# Designing a minibinder against TlyA

The target was the 16S/23S rRNA (cytidine-2'-O)-methyltransferase TlyA from bacterium 1XD42-8.

Target sequence: MAFISLEKVLPAAKSLLSDQGEIVALIKPQFEAGRDKVGKKGVVKDPKVHQEVILKVLQCCRDLQLFPLQLSYSPIKGPEGNIEYLVYLTNATGVLQNEVDEQTVAEIVGEAHTSL

Starting binder: MSKSKFLYLIDKKGNIKQVELTAKNPEEALKKMLEFFKKVGPGEIIVIVIKDKPIDADSPEYKKLEELAEEIVKNN

The two are predicted to dock like this:
């Protein structure tokens, strides 16, 4: 099964932004994890894999000068039961800090796996 | 009053949907998106591009939006 990765999509999405533009990207762990980490039914259940996937996507965003402002989890799982996440991105510069650091990712992933 | 945001939701099949919402800042816009997702889920959405003004269907900018949708389909 072919899975789309945000690293292939985000450059095109960035080209649509004006100064101080905004994107929300859906992080779908089943799309971002390697095939060896996806379960038999296409579900990635391990919270550590979710954290790794999110951190990789965040670094890809920063490499494209798309800066993460906020991370959330989707309140409803994907069609196969995967927990999915939303990252709010901006291309605005100068005032932005690392608002979504590794501890924030761990907290959001933990909350998602506890609540869903 | 808050100002309008124009959201361009693009799914894995390359469908483009425009949604207008009113929010005073990006954090409120995200909150409204999450409330919407509580009702219907994110479905097959891959990315949402947020604009302060609508993109004219006849514009080069809309062509870029279609190119984004094509890139999503190409990699699916």
């Amino acid at each position: 099964m072919a899975f789309i990765s945000l690293e292939k999509v985000l450059p095109a999405a960035k080209s649509l932004l004006s100064d101080q533009g905004e994107i929300v990207a859906l992080i779908k762990p089943q799309f971002e994890a390697g095939r060896d980490k996806v379960g038999k039914k296409g579900v990635v259940k391990d919270p550590k894999v979710h954290q790794e996937v999110i951190l990789k996507v965040l670094q890809c965003c920063r490499d494209l000068q798309l800066f993460p402002l906020q991370l959330s989890y989707s309140p409803i799982k994907g069609p196969e039961g995967n927990i999915e996440y939303l990252v709010y991105l901006t291309n605005a510069t100068g005032v932005l800090q690392n608002e979504v650091d590794e501890q924030t990712v761990a907290e959001i992933v933990g909350e998602a796996h506890t609540s869903l | 009053m808050s100002k309008s945001k124009f959201l361009y939701l693009i799914d894995k099949k390359g469908n483009i949907k425009q949604v207008e919402l009113t929010a005073k800042n990006p954090e409120e816009a995200l909150k409204k998106m999450l409330e919407f997702f509580k009702k219907v889920g994110p479905g097959e959405i891959i990315v949402i591009v947020i604009k302060d003004k609508p993109i004219d269907a006849d514009s080069p900018e809309y062509k870029k939006l279609e190119e984004l949708a094509e890139e999503i389909v190409k990699n699916n």

Every structure here was computed, and every binding outcome was inferred from those models rather than measured.

## The helices and the pairing strand

Candidate 1 made the binder substitutions M1G, L34K, P42K and K51L, and predicted affinity fell sharply. In helix 1, K34 traded packing on target S72 and L86 for a hydrogen bond to S72. L51 lost lysine's hydrogen bond to the target L16 backbone, and the binder loop at G43 and I45 let go of target K28.

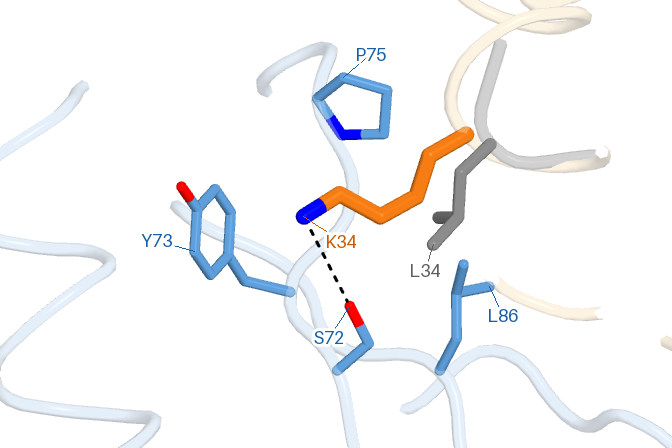
L34K near target S72, P75 and L86, with the old side chain gray, the new one orange and target residues blue. These views use one predicted model apiece and draw its polar contacts as dashes; the text counts only contacts that most of the models share.

Candidate 2, with V49N, L65V, L68I and N76G, was predicted to be severely deleterious. No reliable complex emerged. Binder V49, L65 and L68 had all rested on target L16, so a polar residue and two β-branched ones may have spoiled that hydrophobic contact.

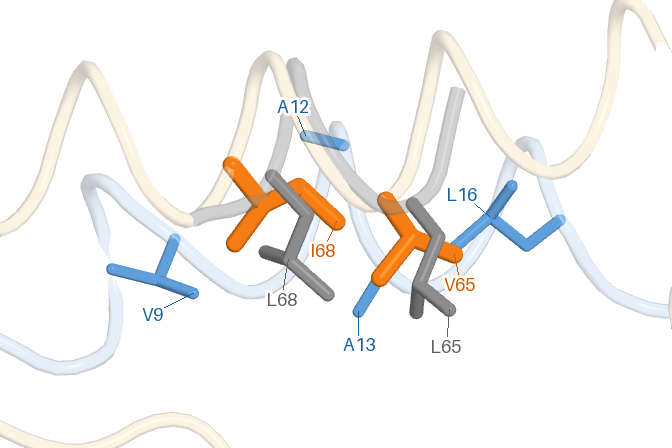
L68I and L65V beside target A12, A13 and L16.

With M33I, L34K, I46V and V47I, candidate 3 raised predicted affinity and became the reference. K34 now hydrogen-bonded to target S72 while packing on P75 and L86, using both its amine and its aliphatic stem. In strand 3, V46 kept the backbone pairing with target L26, and I47 reached target I23. Binder K5 also gained a salt bridge to target E22. Together these apparently outweighed lost packing at binder positions 33 and 46.

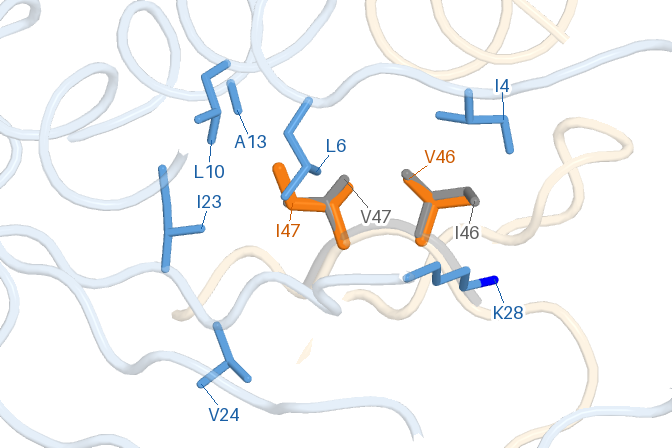
I46V and V47I among target I23, V24 and K28.

Computed binding dropped steeply for candidate 4, which carried F37A, I45T, I48V and N75S. Alanine could not replace the ring that had covered target L26, P75 and L86. T45 and S75 only grazed the target, whereas V48 preserved its contacts with target V24. Lost nonpolar surface was a likely cause.

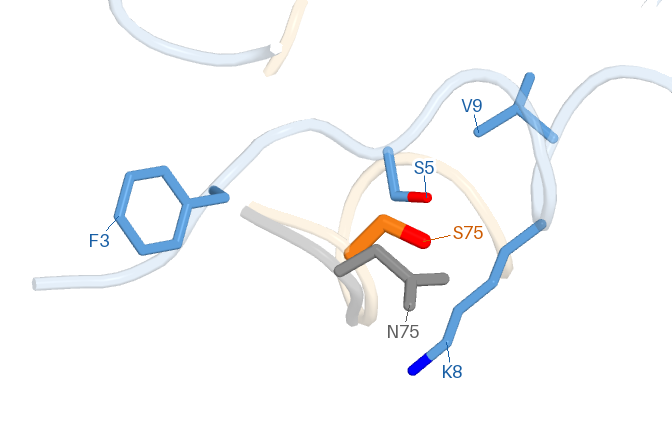
N75S near target S5, K8 and V9.

## The loop and helix 1

Candidate 5 introduced E27K, P42K and K51Y; predicted affinity increased, and all three were carried into the new reference. Binder P42 had packed only on target I76, but lysine lay along L26, S74 and I76 and formed a salt bridge with E84. That was the most plausible gain, since K27 simply stayed on target Q70 and Y51 lost the hydrogen bond to target L16. K42 had made no such bridge in candidate 1, so its value seemed to depend on context.

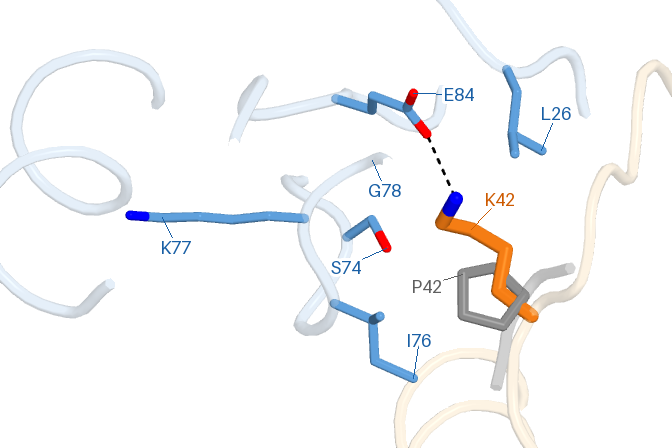
P42K with target L26, S74, I76 and E84.

The combination of K27Y, L30A, I45F and N75Y in candidate 6 was predicted to be highly damaging. Binder L30 had nestled among target V24, Q70, L71, L86 and Y88, a patch that alanine hardly reached. F45 lost isoleucine's contacts with target L26 and K28. Both tyrosines kept contact, pointing suspicion at positions 30 and 45.

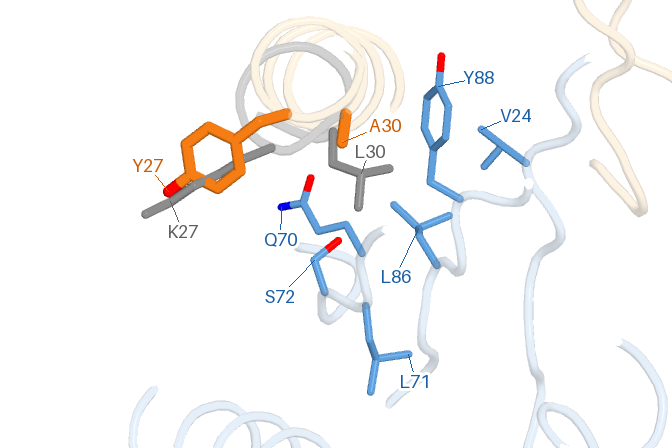
L30A and K27Y facing target Q70, L86 and Y88.

Candidate 7 tried K34P, V46I, I50H and L68W, with a large decrease in predicted affinity. Its placement was too uncertain to interpret. Proline could have disrupted helix 1, histidine was a more polar partner for target Y88 than isoleucine, and tryptophan may have crowded the target helix.

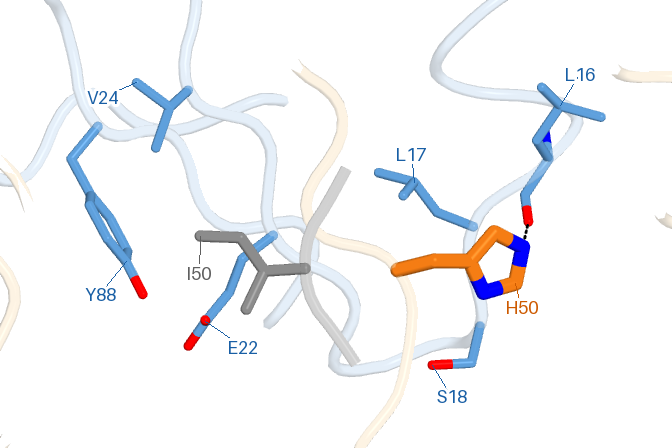
I50H near target E22, V24 and Y88.

For candidate 8, L30M, K34R, V46T and L68M sent computed binding down. Both methionines still packed, and R34 kept the hydrogen bond to target S72 while adding one to the Y73 backbone. However, T46 lost valine's packing on target V9, and binder N75 left target K8. The contacts explained the decline only in part.

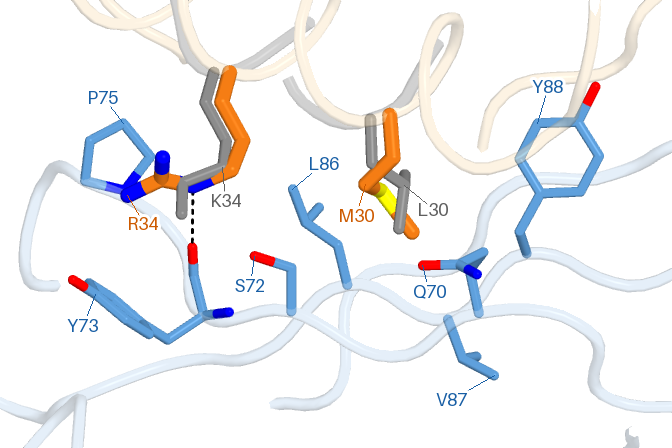
L30M and K34R alongside target Q70, S72, Y73 and Y88.

Predicted affinity fell a long way when candidate 9 combined L30Q, K42R, I48Y and N76D. Q30 hydrogen-bonded to target Q70, S72 and L86 but gave up part of leucine's packing, and binder F37 came off target P75 and L86. R42 retained the bridge to target E84 yet approached the like charge of K28. The new polar bonds seemed poor compensation for hydrophobic contact.

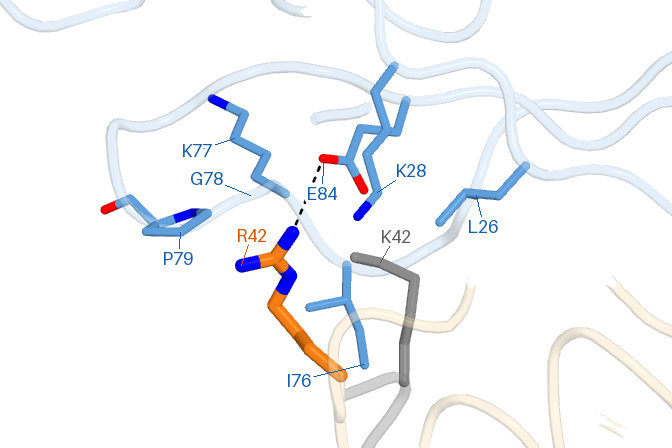
K42R among target K28, I76 and E84.

## Strand 3 and its flanking contacts

Candidate 10 brought F37Y, K38R, I48N and V49N, which were predicted to be deleterious. The binder shifted: N48 paired with target E22 instead of V24, and N49 hydrogen-bonded to target L16 and S18. Y37 no longer packed on target P75, and binder K5 lost its salt bridge. The asparagines may have favored a less suitable strand register.

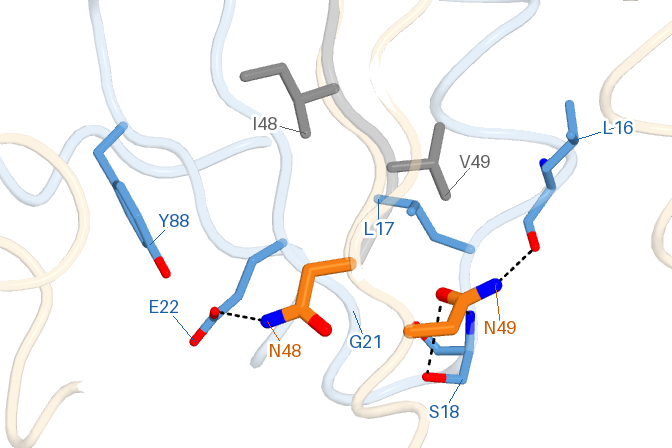
V49N and I48N near target L16, S18 and E22, with the old binder laid onto the new pose.

V46T, I48V, I72A and N76Q made up candidate 11, whose computed binding went far down. The strand pairing survived, but T46 and A72 both lost packing on target V9, and binder K42 lost its packing too. A new hydrogen bond from Q76 to target K28 evidently did not make up for this.

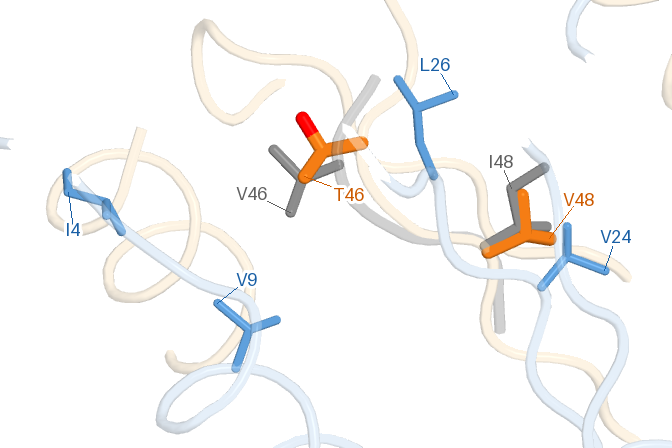
V46T and I48V against target V9, V24 and L26.

In candidate 12, K5A, L30I and I47L lowered predicted affinity. Alanine removed binder K5's salt bridge to target E22 and hydrogen bond to Y88. I30 held target V24 and Y88 but lost Q70, L71 and L86, suggesting that shape mattered as well as hydrophobicity. L47, still on target V9, looked the least responsible.

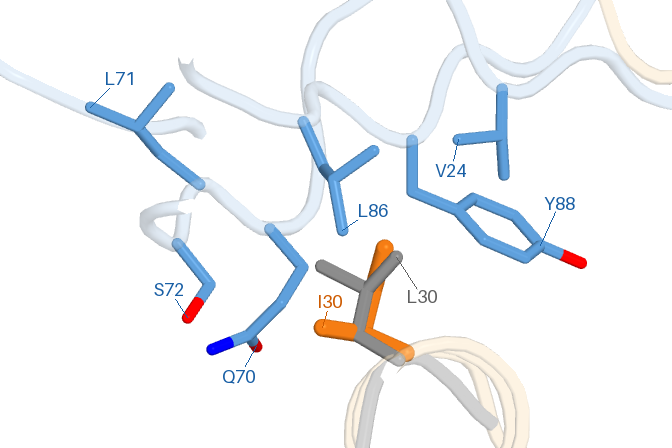
L30I over target V24, Q70, L86 and Y88.

## Helix 1 and the target sheet

Candidate 13, bearing K27E, L30E, I47N and K64E, was predicted to be strongly deleterious. The binder docked differently, with none of the new glutamates in steady contact, and N47 lay on target E22 rather than V9. Burying a carboxylate in L30's largely nonpolar site would probably have been costly.

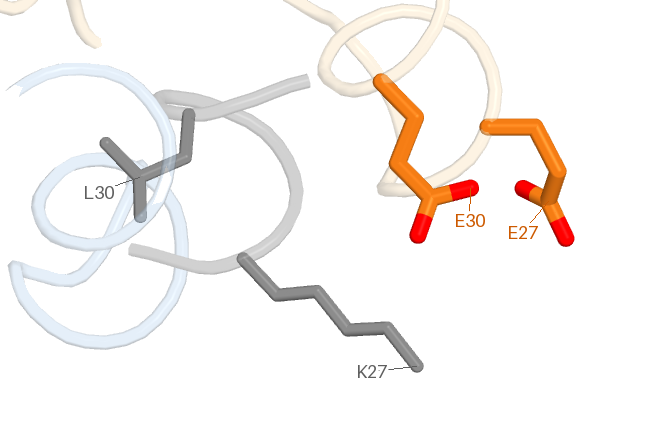
L30E and K27E, with the old binder laid onto the new pose and no target residue near enough to draw.

Candidate 14 paired K5L and K42P with K27E and L30E, and predicted affinity decreased drastically. The model settled on no dependable arrangement. Besides charging position 30, these changes removed the lysines that had bridged to target E22 and E84, so several explanations fitted.

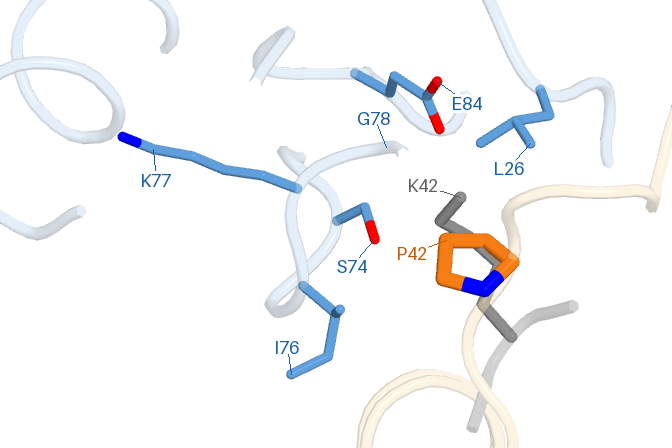
K42P beside target L26, S74, I76 and E84.

## Helix 2 and the neighboring surfaces

A steep fall in computed binding followed K34R, V49L, L68Q and E71K in candidate 15. Binder L68 had spanned target A12, A13 and L16, whereas glutamine retained only L16. R34 hydrogen-bonded to the target Y73 backbone in place of S72. Although L49 gained packing on target A13, L16 and I23, it apparently could not offset those changes.

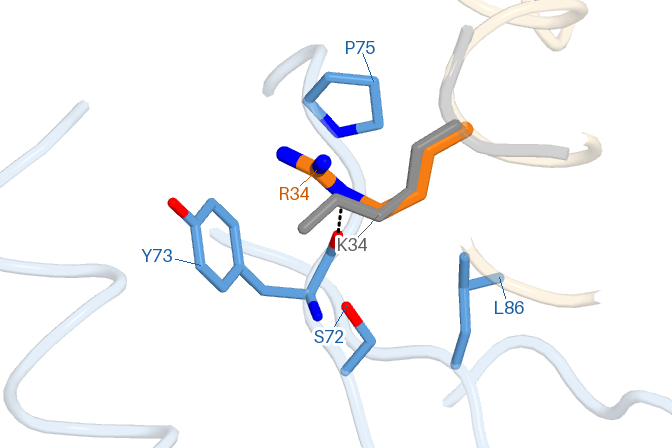
K34R near target S72, Y73 and P75.

Candidate 16 tested I47D, K64Y and L68I, a set predicted to be very damaging. The binder slid, leaving D47 off target V9, I68 without steady contact, and Y64 on target V9 instead of L16. A charge at the previously nonpolar position 47 was a plausible trigger.

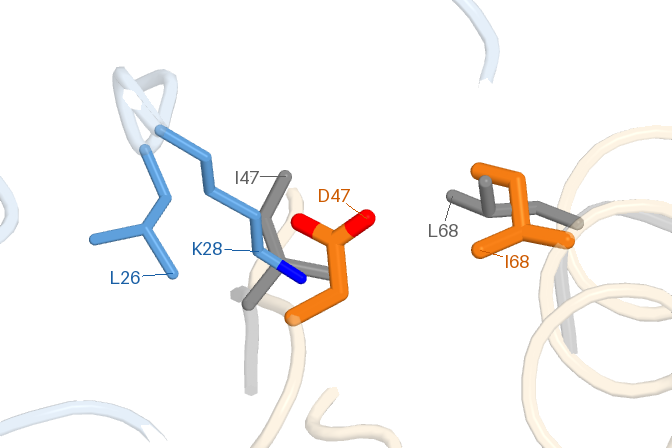
I47D and L68I with target L26 and K28, the old binder laid onto the new pose.

With K34I, F37D, E44Y and I50S, predicted affinity dropped heavily in candidate 17. I34 packed on target P75 and L86 but could not hydrogen-bond to S72. D37 abandoned the ring's contacts, and S50 gained a hydrogen bond to target E22 while losing Y88 and the backbone pairing. Again, polar replacements appeared ill suited to hydrophobic sites.

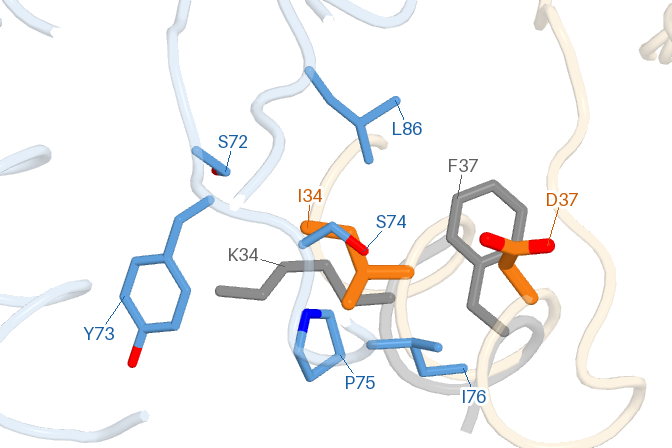
K34I and F37D near target S72, P75 and L86.

Candidate 18 carried L30Y, I33V and V49T, and computed binding went down markedly. No trustworthy binding mode was found. Binder I33 and V49 had only brushed the target, making tyrosine's bulk at position 30 the main suspect, though effects on the fold were possible.

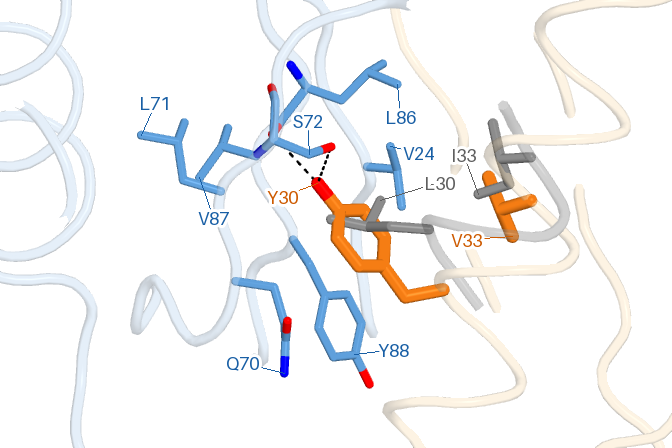
L30Y and I33V facing target V24, L86 and Y88.

L30E, L68R and N76Q, in candidate 19, were predicted to be severely damaging. The binder adopted another orientation, with E30 out of steady contact and R68 forming a salt bridge to target E22, having left A12, A13 and L16. Charging both leucine sites probably disfavored the original arrangement.

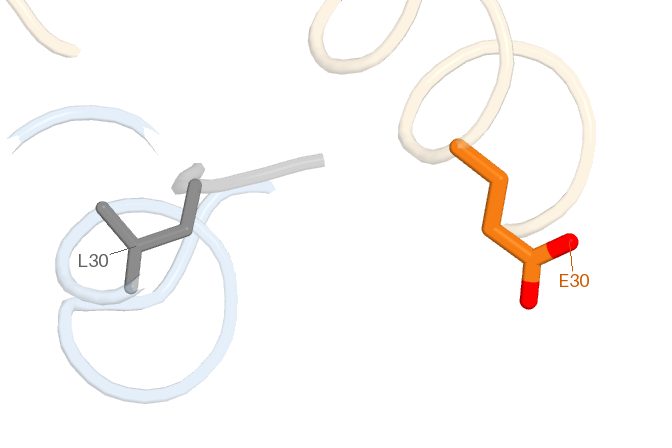
L30E, with the old binder laid onto the new pose and no target residue within drawing distance.

## The interface as a whole

Candidate 5 was the best design, with a confidently modelled interface and far higher predicted affinity than the start. It carried E27K, M33I, L34K, P42K, I46V, V47I and K51Y.

Its sequence: MSKSKFLYLIDKKGNIKQVELTAKNPKEALKKIKEFFKKVGKGEIVIIVIYDKPIDADSPEYKKLEELAEEIVKNN

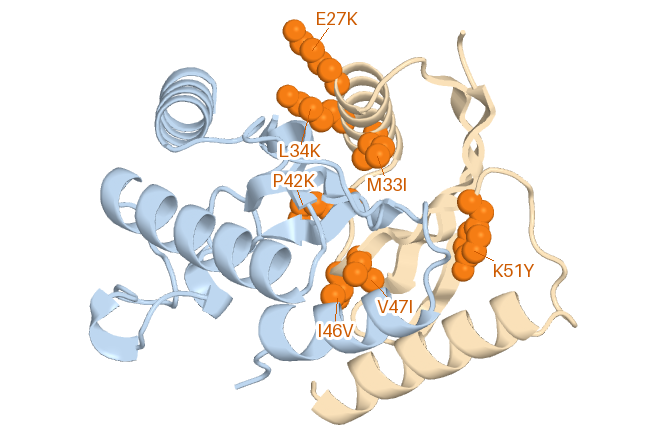
The final complex, with the target pale blue, the binder pale orange and side chains that differ from the start as orange spheres.

Because substitutions always came in groups, the preferences at single positions remain inferences. The predictions favored a nonpolar binder strand, with V46, I48 and I50 pairing to the backbone of target L26, V24 and E22, and I47 packing on target V9. In helix 1, they favored leucine at position 30 against target V24, L86 and Y88, and phenylalanine at 37 on target P75 and L86. Binder I45 belonged on target L26, and in helix 2, L68 on target A12, A13 and L16, and I72 on V9.

Around that core, the models favored binder lysines: K5 reaching target E22 and Y88, K34 reaching S72, and K42 reaching E84. They disfavored charging or resizing the core side chains, disturbing the strand register, and buying hydrogen bonds at the expense of hydrophobic packing.